# Substitutions in a minibinder against a glycerol dehydratase reactivation factor

The target was the small subunit of the glycerol dehydratase reactivation factor from Thermincola.

Target sequence: MNMEQELERRPVISLLRPRGLDADRKFSKLVSAIKAGMEEESVPWLEGEEEGALSAAELALRGARQSRLGVGIGIDPACSIAVYFNRGENSEPLFLLSADWASEKVARLVGTNAARLVKKIPFKDLAGLGHKQ

Starting binder: NEEKRNKKKFYRALREAEEKLKRLEEKTTNEEGKKAIKEAQEKLKKYKKEAEKAPSIDEEKLKLKILLIMMRLMAVLMFQ

This is the structural model for those sequences.
Amino acid sequence: MNMEQELERRPVISLLRPRGLDADRKFSKLVSAIKAGMEEESVPWLEGEEEGALSAAELALRGARQSRLGVGIGIDPACSIAVYFNRGENSEPLFLLSADWASEKVARLVGTNAARLVKKIPFKDLAGLGHKQ
Amino acid sequence: NEEKRNKKKFYRALREAEEKLKRLEEKTTNEEGKKAIKEAQEKLKKYKKEAEKAPSIDEEKLKLKILLIMMRLMAVLMFQ
Repeated sequence: MNMEQELERRPVISLLRPRGLDADRKFSKLVSAIKAGMEEESVPWLEGEEEGALSAAELALRGARQSRLGVGIGIDPACSIAVYFNRGENSEPLFLLSADWASEKVARLVGTNAARLVKKIPFKDLAGLGHKQ
Repeated sequence: NEEKRNKKKFYRALREAEEKLKRLEEKTTNEEGKKAIKEAQEKLKKYKKEAEKAPSIDEEKLKLKILLIMMRLMAVLMFQ
């Protein structure tokens, strides 16, 4: 079994982002925070880059369709963040945060609770924010 | 006035969440899901009242509380 087939078979959360924003400090910190949240919960994730002007919601939908867990996270150039759960039909994202919401604390919480959603365990509450896990 | 700006930002975020809950309620047919949505709406109403009474608010903390409510609701809706 090659690596591509293994990745397609592994149950991962799919995080999709636009190509080419690696030098943007705010964007990069938010992406890293989302990943940190999922890593803290020990849920595997795969990061993908998309070309074009896709919204956070469109990215999250694509991610959810690629994910065997049915969970996708999208972040767009404006730093809006979306979470999508694909249960077999097109639906609105379960959660869409406009750029006004985007902070490292919020992005980390998104990653943490996306992972906890997959594991079906209680979400991390506000009391845990501001502490490293 | 910074405090007025903070409350305005919070109320905008709260309205955004309330509108999303309304759309979810219209699409949800499951009684357990409907109950969960109503519980989330009641929690948002409580935070709104608290913000109205307080002379100052921690905008980021309140927005994180809203986020947590919405994500917990997502769990209920996802696993029915």

All structures and outcomes described here were computed, and none was measured.

## Trp101 and the hydrophobic face

The first design made Arg12→Trp + Ile66→Tyr in the starting binder, which served as the initial template. Arg12, on helix 1, had formed a salt bridge with target Asp100, and Ile66, on helix 3, had rested against target Trp101. With both substitutions in place, the binder was predicted to underperform the template, and it had no reliable docking position. Tryptophan could not replace the charge pair, and tyrosine may have crowded Trp101.

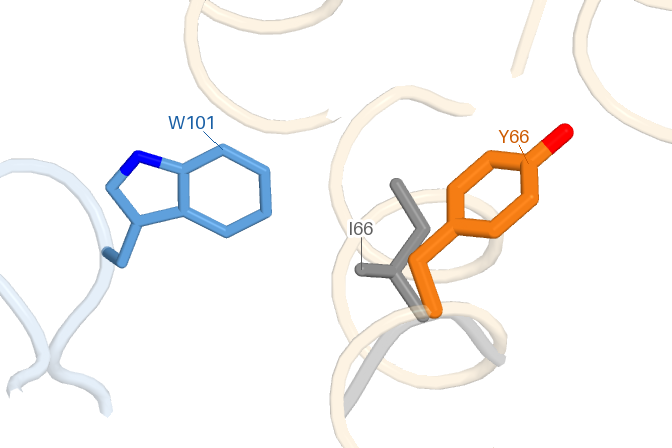
Ile66→Tyr beside target Trp101, with the old side chain in gray, the new one in orange and target residues in blue. Here and below, any dashes link polar atoms that lie close in one sampled model; the text goes by what most predictions agree on, which may be fewer bonds.

Leu68→Gln + Met70→Arg changed helix 3 residues that had touched target Lys124 and Asp125, and target Phe95, respectively. The pair yielded a looser predicted binder, without a dependable pose. Polar groups are costly to bury, which may explain the loss, and the template stayed.

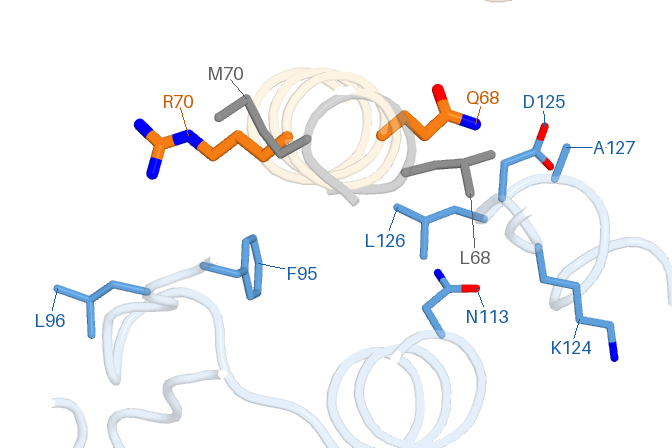
Leu68→Gln + Met70→Arg, with target residues including Phe95, Lys124 and Asp125.

Next came Lys63→Ala + Leu64→Val. Lys63 had leaned on target Trp101 and hydrogen-bonded to the backbone of Asp100, while Leu64 had touched target Val106 and Leu126. The result was tighter predicted binding, and this design became the template. The smaller residues kept those nonpolar contacts, though the hydrogen bond went. Binder Lys9 and Glu59 now reached Trp101 as binder Ala13 and Ile66 lost it, so trimming may have let the helices settle differently around the ring.

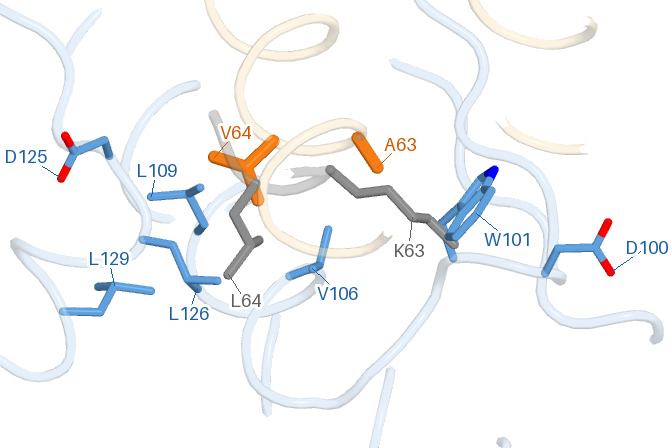
Lys63→Ala + Leu64→Val, with target residues including Asp100, Trp101, Val106 and Leu126.

## The C-terminal half of helix 3

In Ile66→Val + Ala75→Met, Ile66 by now had no persistent partner, and Ala75 had touched target Phe123. The binder was predicted to match the template, which was retained. Val66 made no steady contact, while Met75 reached target Leu94 and Leu117 as well as Phe123. Binder Phe79 traded target Lys120 for Arg87, so gains and losses may have cancelled.

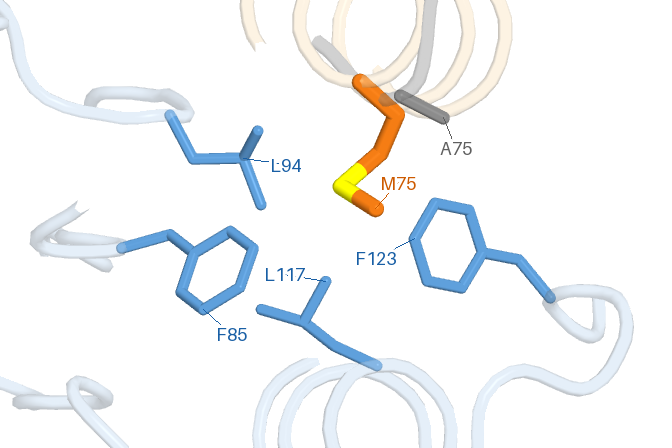
Ala75→Met among target Phe85, Leu94, Leu117 and Phe123, with the old binder laid onto the new pose.

Met71→Ala + Ala75→Met + Met78→Ile followed. Met71 had lain against target Asn113 and Phe123, Ala75 against Phe123, and the backbone of Met78 had hydrogen-bonded to target Arg87. Together they yielded a tighter predicted binder, the new template. The pose shifted: Ala71 met target Phe95 and Asn113, Met75 lay along Arg116, Leu117 and Lys120, and Ile78 covered Phe85 and Leu94. Since Met75 had brought no gain in the preceding design, the benefit probably involved the other substitutions, perhaps through a better distribution of bulk along the helix.

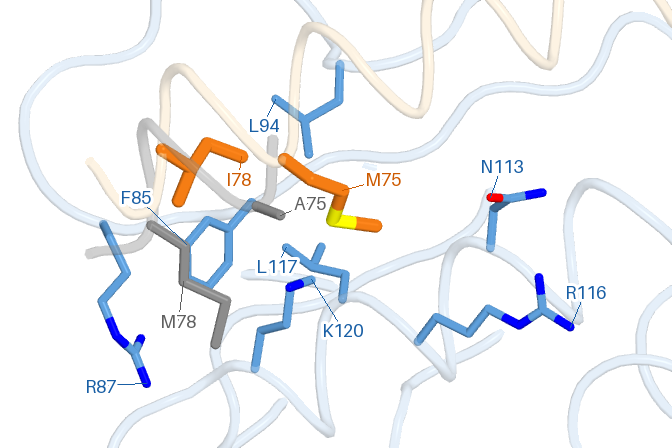
Ala75→Met and Met78→Ile, with target residues including Phe85, Leu94, Arg116, Leu117 and Lys120.

## The strands and their neighbouring helices

Lys27→Val + Leu68→Ala altered a helix 1 lysine that had hydrogen-bonded to target Ser91 and a leucine that had only grazed target Asn113. Predicted binding was much weaker, with no trustworthy pose. Valine cannot supply that side-chain hydrogen bond and suits helices less well, though Leu68 may also have mattered more than its light contact suggested.

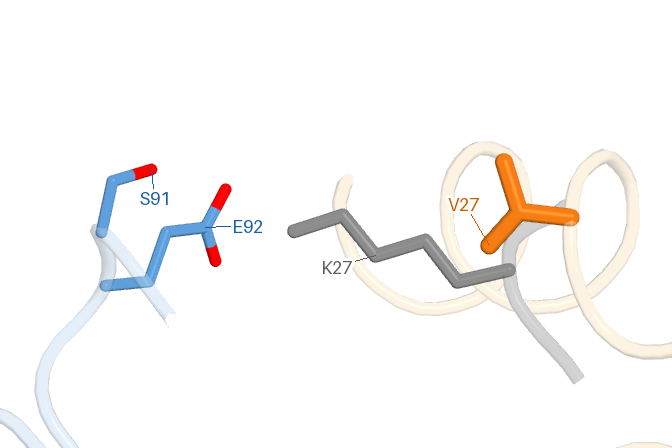
Lys27→Val near target Ser91 and Glu92.

In Leu62→Trp + Ala63→Phe + Leu67→Ile, Leu62 had lacked a steady partner, Ala63 had touched target Trp101, and Leu67 had sat against target Phe95 and Leu109. This binder was predicted to fall far below the template and found no settled placement. Added rings could have obstructed the fit, as could a side chain branching close to the backbone at 67.

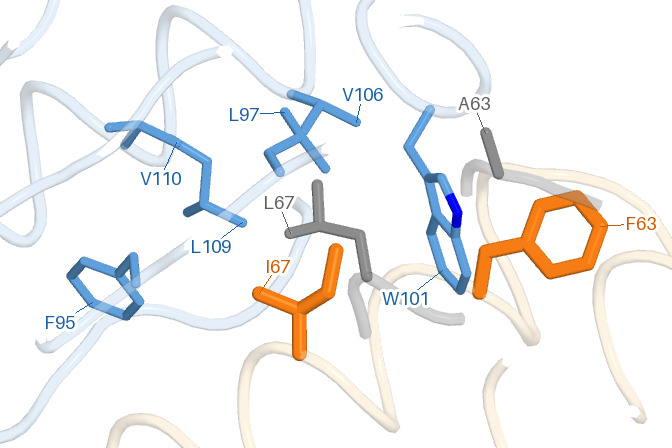
Ala63→Phe and Leu67→Ile, with target residues including Phe95, Trp101 and Leu109.

Lys20→Met + Phe79→Leu changed well-separated sites. Lys20 had formed a salt bridge with target Glu92 and a hydrogen bond to the Pro93 backbone, while Phe79 had covered target Leu117, Lys120, Ile121 and Pro122. The pair yielded a far looser predicted binder whose position was uncertain. Methionine lacks lysine's charge and leucine offers less surface than phenylalanine, so either could have been responsible.

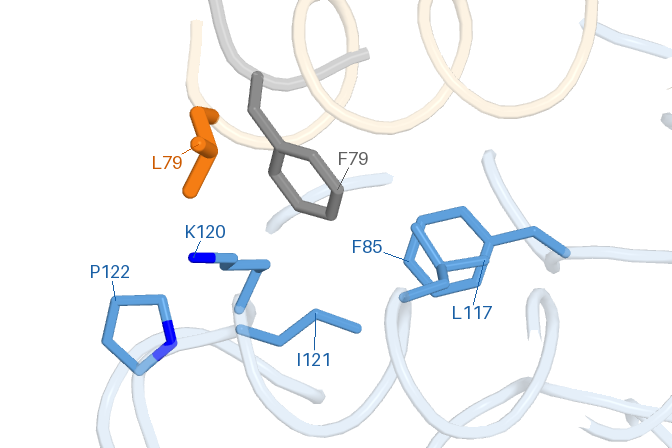
Phe79→Leu beside target Phe85, Leu117, Lys120, Ile121 and Pro122.

Ala13→Trp + Ala63→Phe + Leu67→Tyr replaced the alanines touching target Trp101 and the leucine against target Phe95 and Leu109. The outcome was much weaker predicted binding, and no credible complex emerged. So much aromatic bulk probably overfilled the space between the partners.

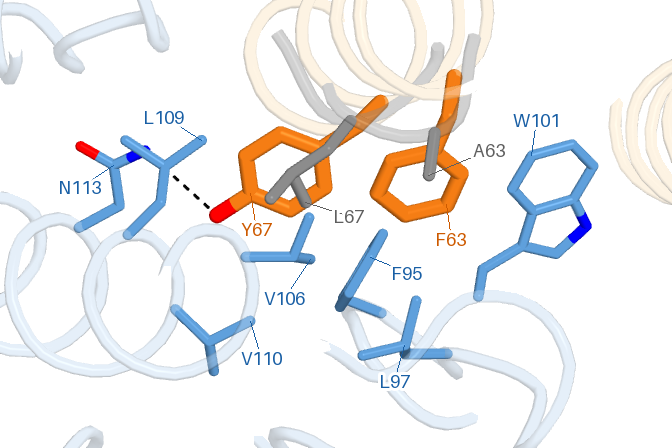
Ala63→Phe and Leu67→Tyr, with target residues including Phe95, Leu97, Trp101 and Leu109.

## Around target Ser103

Glu59→Asn + Glu60→Tyr changed the start of helix 3, where Glu59 had touched target Trp101, and Glu60 had hydrogen-bonded to target Ser103 and lain against Lys105. The binder was predicted to underperform the template. Asn59 lost its contact, while Tyr60 kept the hydrogen bond and reached target Val106 and Leu126. However, the pose moved and binder Lys20 lost its salt bridge to Glu92, possibly outweighing the new packing.

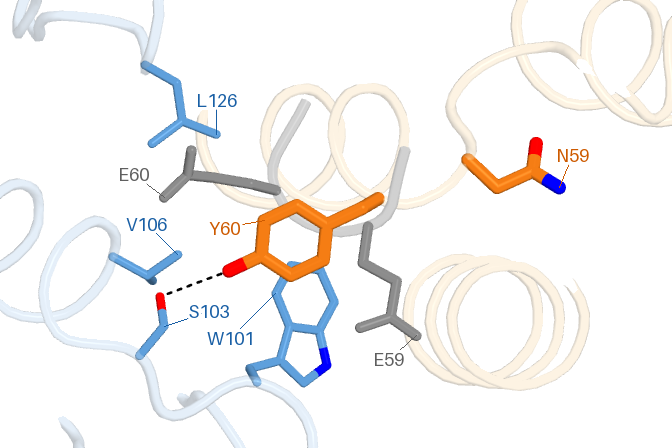
Glu59→Asn + Glu60→Tyr near target Trp101, Ser103, Val106 and Leu126, with the old binder laid onto the new pose.

Glu60→Gln + Ala71→Leu altered the same glutamate and the alanine facing target Phe95 and Asn113. It yielded a much looser predicted binder with no reliable pose. Glutamine removed a negative charge near Lys105, and leucine may have been too large for the shifted helix, but their effects were not separated.

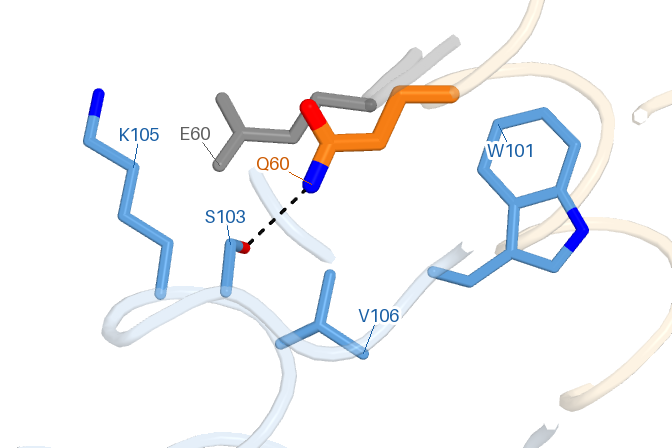
Glu60→Gln near target Trp101, Ser103, Lys105 and Val106.

Ala13→Ile + Glu60→Asp again involved the alanine on target Trp101 and the glutamate at target Ser103 and Lys105. This produced much tighter predicted binding and became the template. Ile13 touched both Asp100 and Trp101, while Asp60 rested on Ser103 without the hydrogen bond. Binder Arg12 gained packing against Asp100, and binder Glu16 gained hydrogen bonds to the side chain and backbone of target Ser98. A moderately larger residue at 13 and a shorter acid at 60 may together have seated helix 1 better.

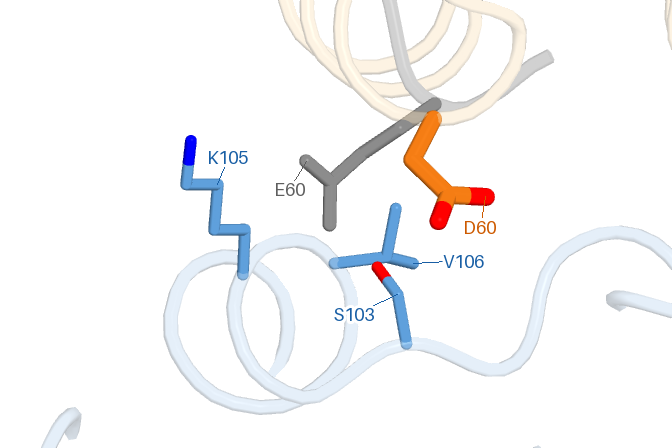
Glu60→Asp beside target Ser103, Lys105 and Val106.

## The ends of the interface and the Asp100 region

In Ala63→Phe + Phe79→Gly, Ala63 had only brushed target Trp101 and Val106, and Phe79 had lain on target Leu117 and Lys120. The binder was predicted to fall far short of the template, and its docking was unresolved. Glycine removed the packing side chain at 79 altogether. Phe63 had also appeared in two earlier designs with large losses, suggesting limited room, although it was never tested alone.

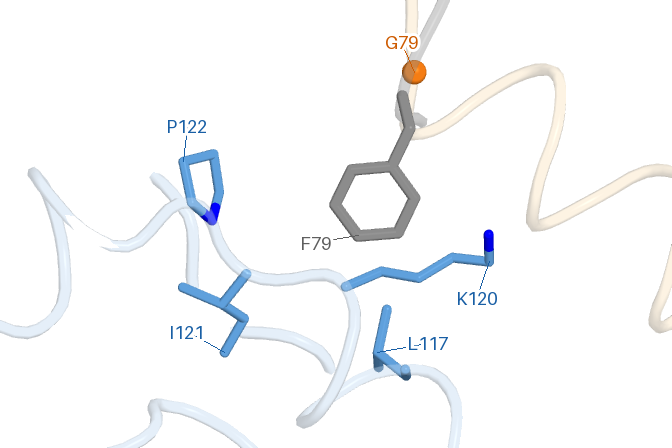
Phe79→Gly near target Leu117, Lys120, Ile121 and Pro122, with the variant laid onto the earlier design's pose.

Lys9→Arg + Leu62→Lys changed a lysine that had touched target Asp100 and a leucine without steady target contact. The pair yielded a far looser predicted binder. Arg9 hydrogen-bonded to the Asp100 backbone and reached Trp101, and Lys62 found no partner. The pose shifted, costing binder Arg12 and Ile13 their packing on Asp100, and Glu16 its bond to the Ser98 backbone. Those losses probably outweighed the new contacts.

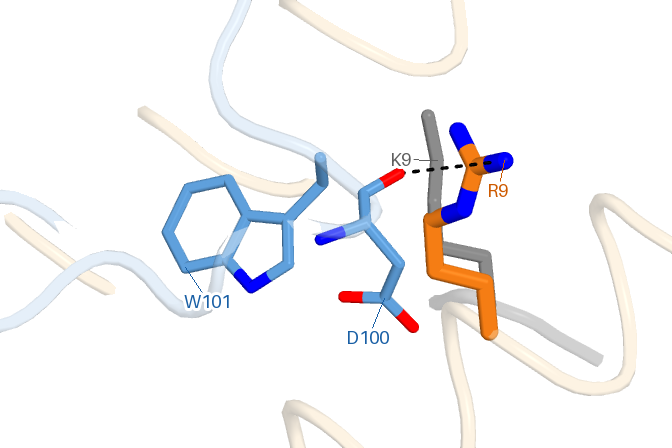
Lys9→Arg beside target Asp100 and Trp101, with the old binder laid onto the new pose.

In Asn30→Ser + Leu62→Lys + Ile66→Val, neither the loop residue Asn30 nor Leu62 had held a target contact, while Ile66 had touched Trp101 in this template. Predicted binding was much weaker. None of the new residues steadily contacted the target, the pose moved, and the same helix 1 contacts disappeared. Lys62 was common to both shifted designs, hinting that Leu62 supported the binder's own fold, though the interface contacts could not establish this.

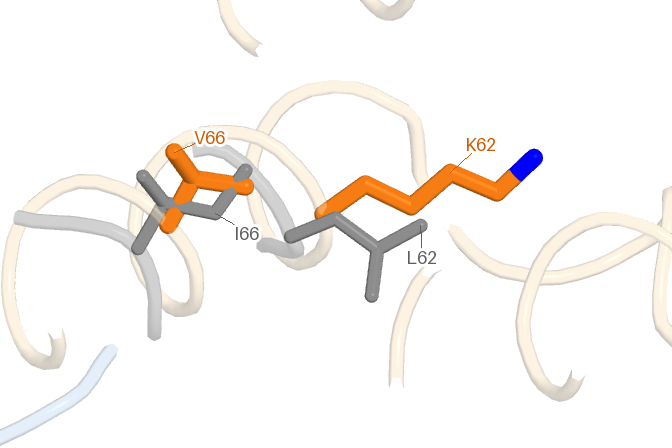
Ile66→Val and Leu62→Lys, with the old binder laid onto the new pose and no target residue close enough to draw.

Lys9→Arg + Lys61→Asp changed the lysine on target Asp100 and another with no lasting target contact. The binder was predicted to match the template, which stayed. Arg9 again bonded to the Asp100 backbone, Asp61 found no partner, and binder Val64 gained contact with target Val106. Arginine at 9 thus appeared tolerable, strengthening the suspicion that Lys62 had caused the earlier losses.

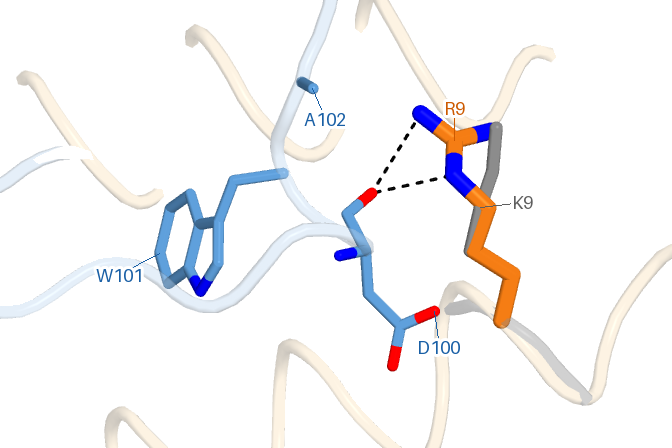
Lys9→Arg beside target Asp100, Trp101 and Ala102.

## What the target wants

The best design carried Ala13→Ile + Glu60→Asp + Lys63→Ala + Leu64→Val + Met71→Ala + Ala75→Met + Met78→Ile. It was predicted to bind far better than the starting binder, with a confidently modelled interface.

Final binder: NEEKRNKKKFYRILREAEEKLKRLEEKTTNEEGKKAIKEAQEKLKKYKKEAEKAPSIDEDKLAVKILLIMARLMMVLIFQ

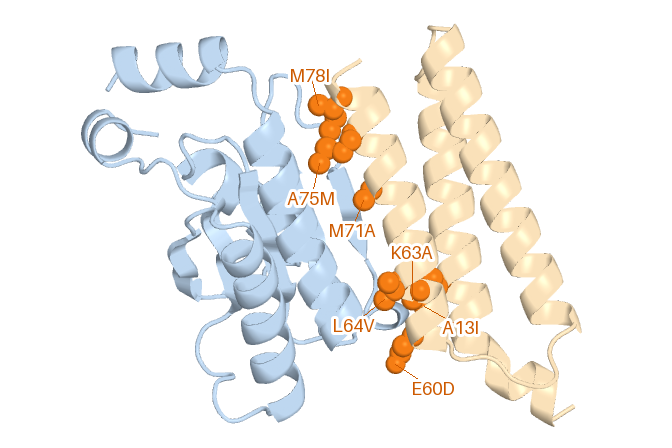
The whole final complex, with the target in pale blue, the binder in pale orange and side chains that differ from the start as orange spheres.

The predictions favored a hydrophobic helix 3, with Leu67 on target Phe95, Leu97 and Leu109, Met74 and Ile78 over the strand residues around Leu94, and Met75 and Phe79 against Leu117 and Lys120. Small side chains suited binder positions 63, 64 and 71, and a short acid suited 60, beside target Ser103.

On helix 1, they favored Ile13, which shared target Trp101 with Ile66, amid polar partners: Arg12 for target Asp100, Glu16 for Ser98, and Lys20, Arg23 and Lys27 for Glu92. Position 9 accepted lysine or arginine.

The predictions argued against aromatic bulk at 13, 63, 66 or 67, polar replacements at 68 and 70, stripping helix 1 of its positive charges, shrinking Phe79, and replacing Leu62 merely because it lacked target contact. Every substitution was tested in combination, so these preferences remain inferences at any single position.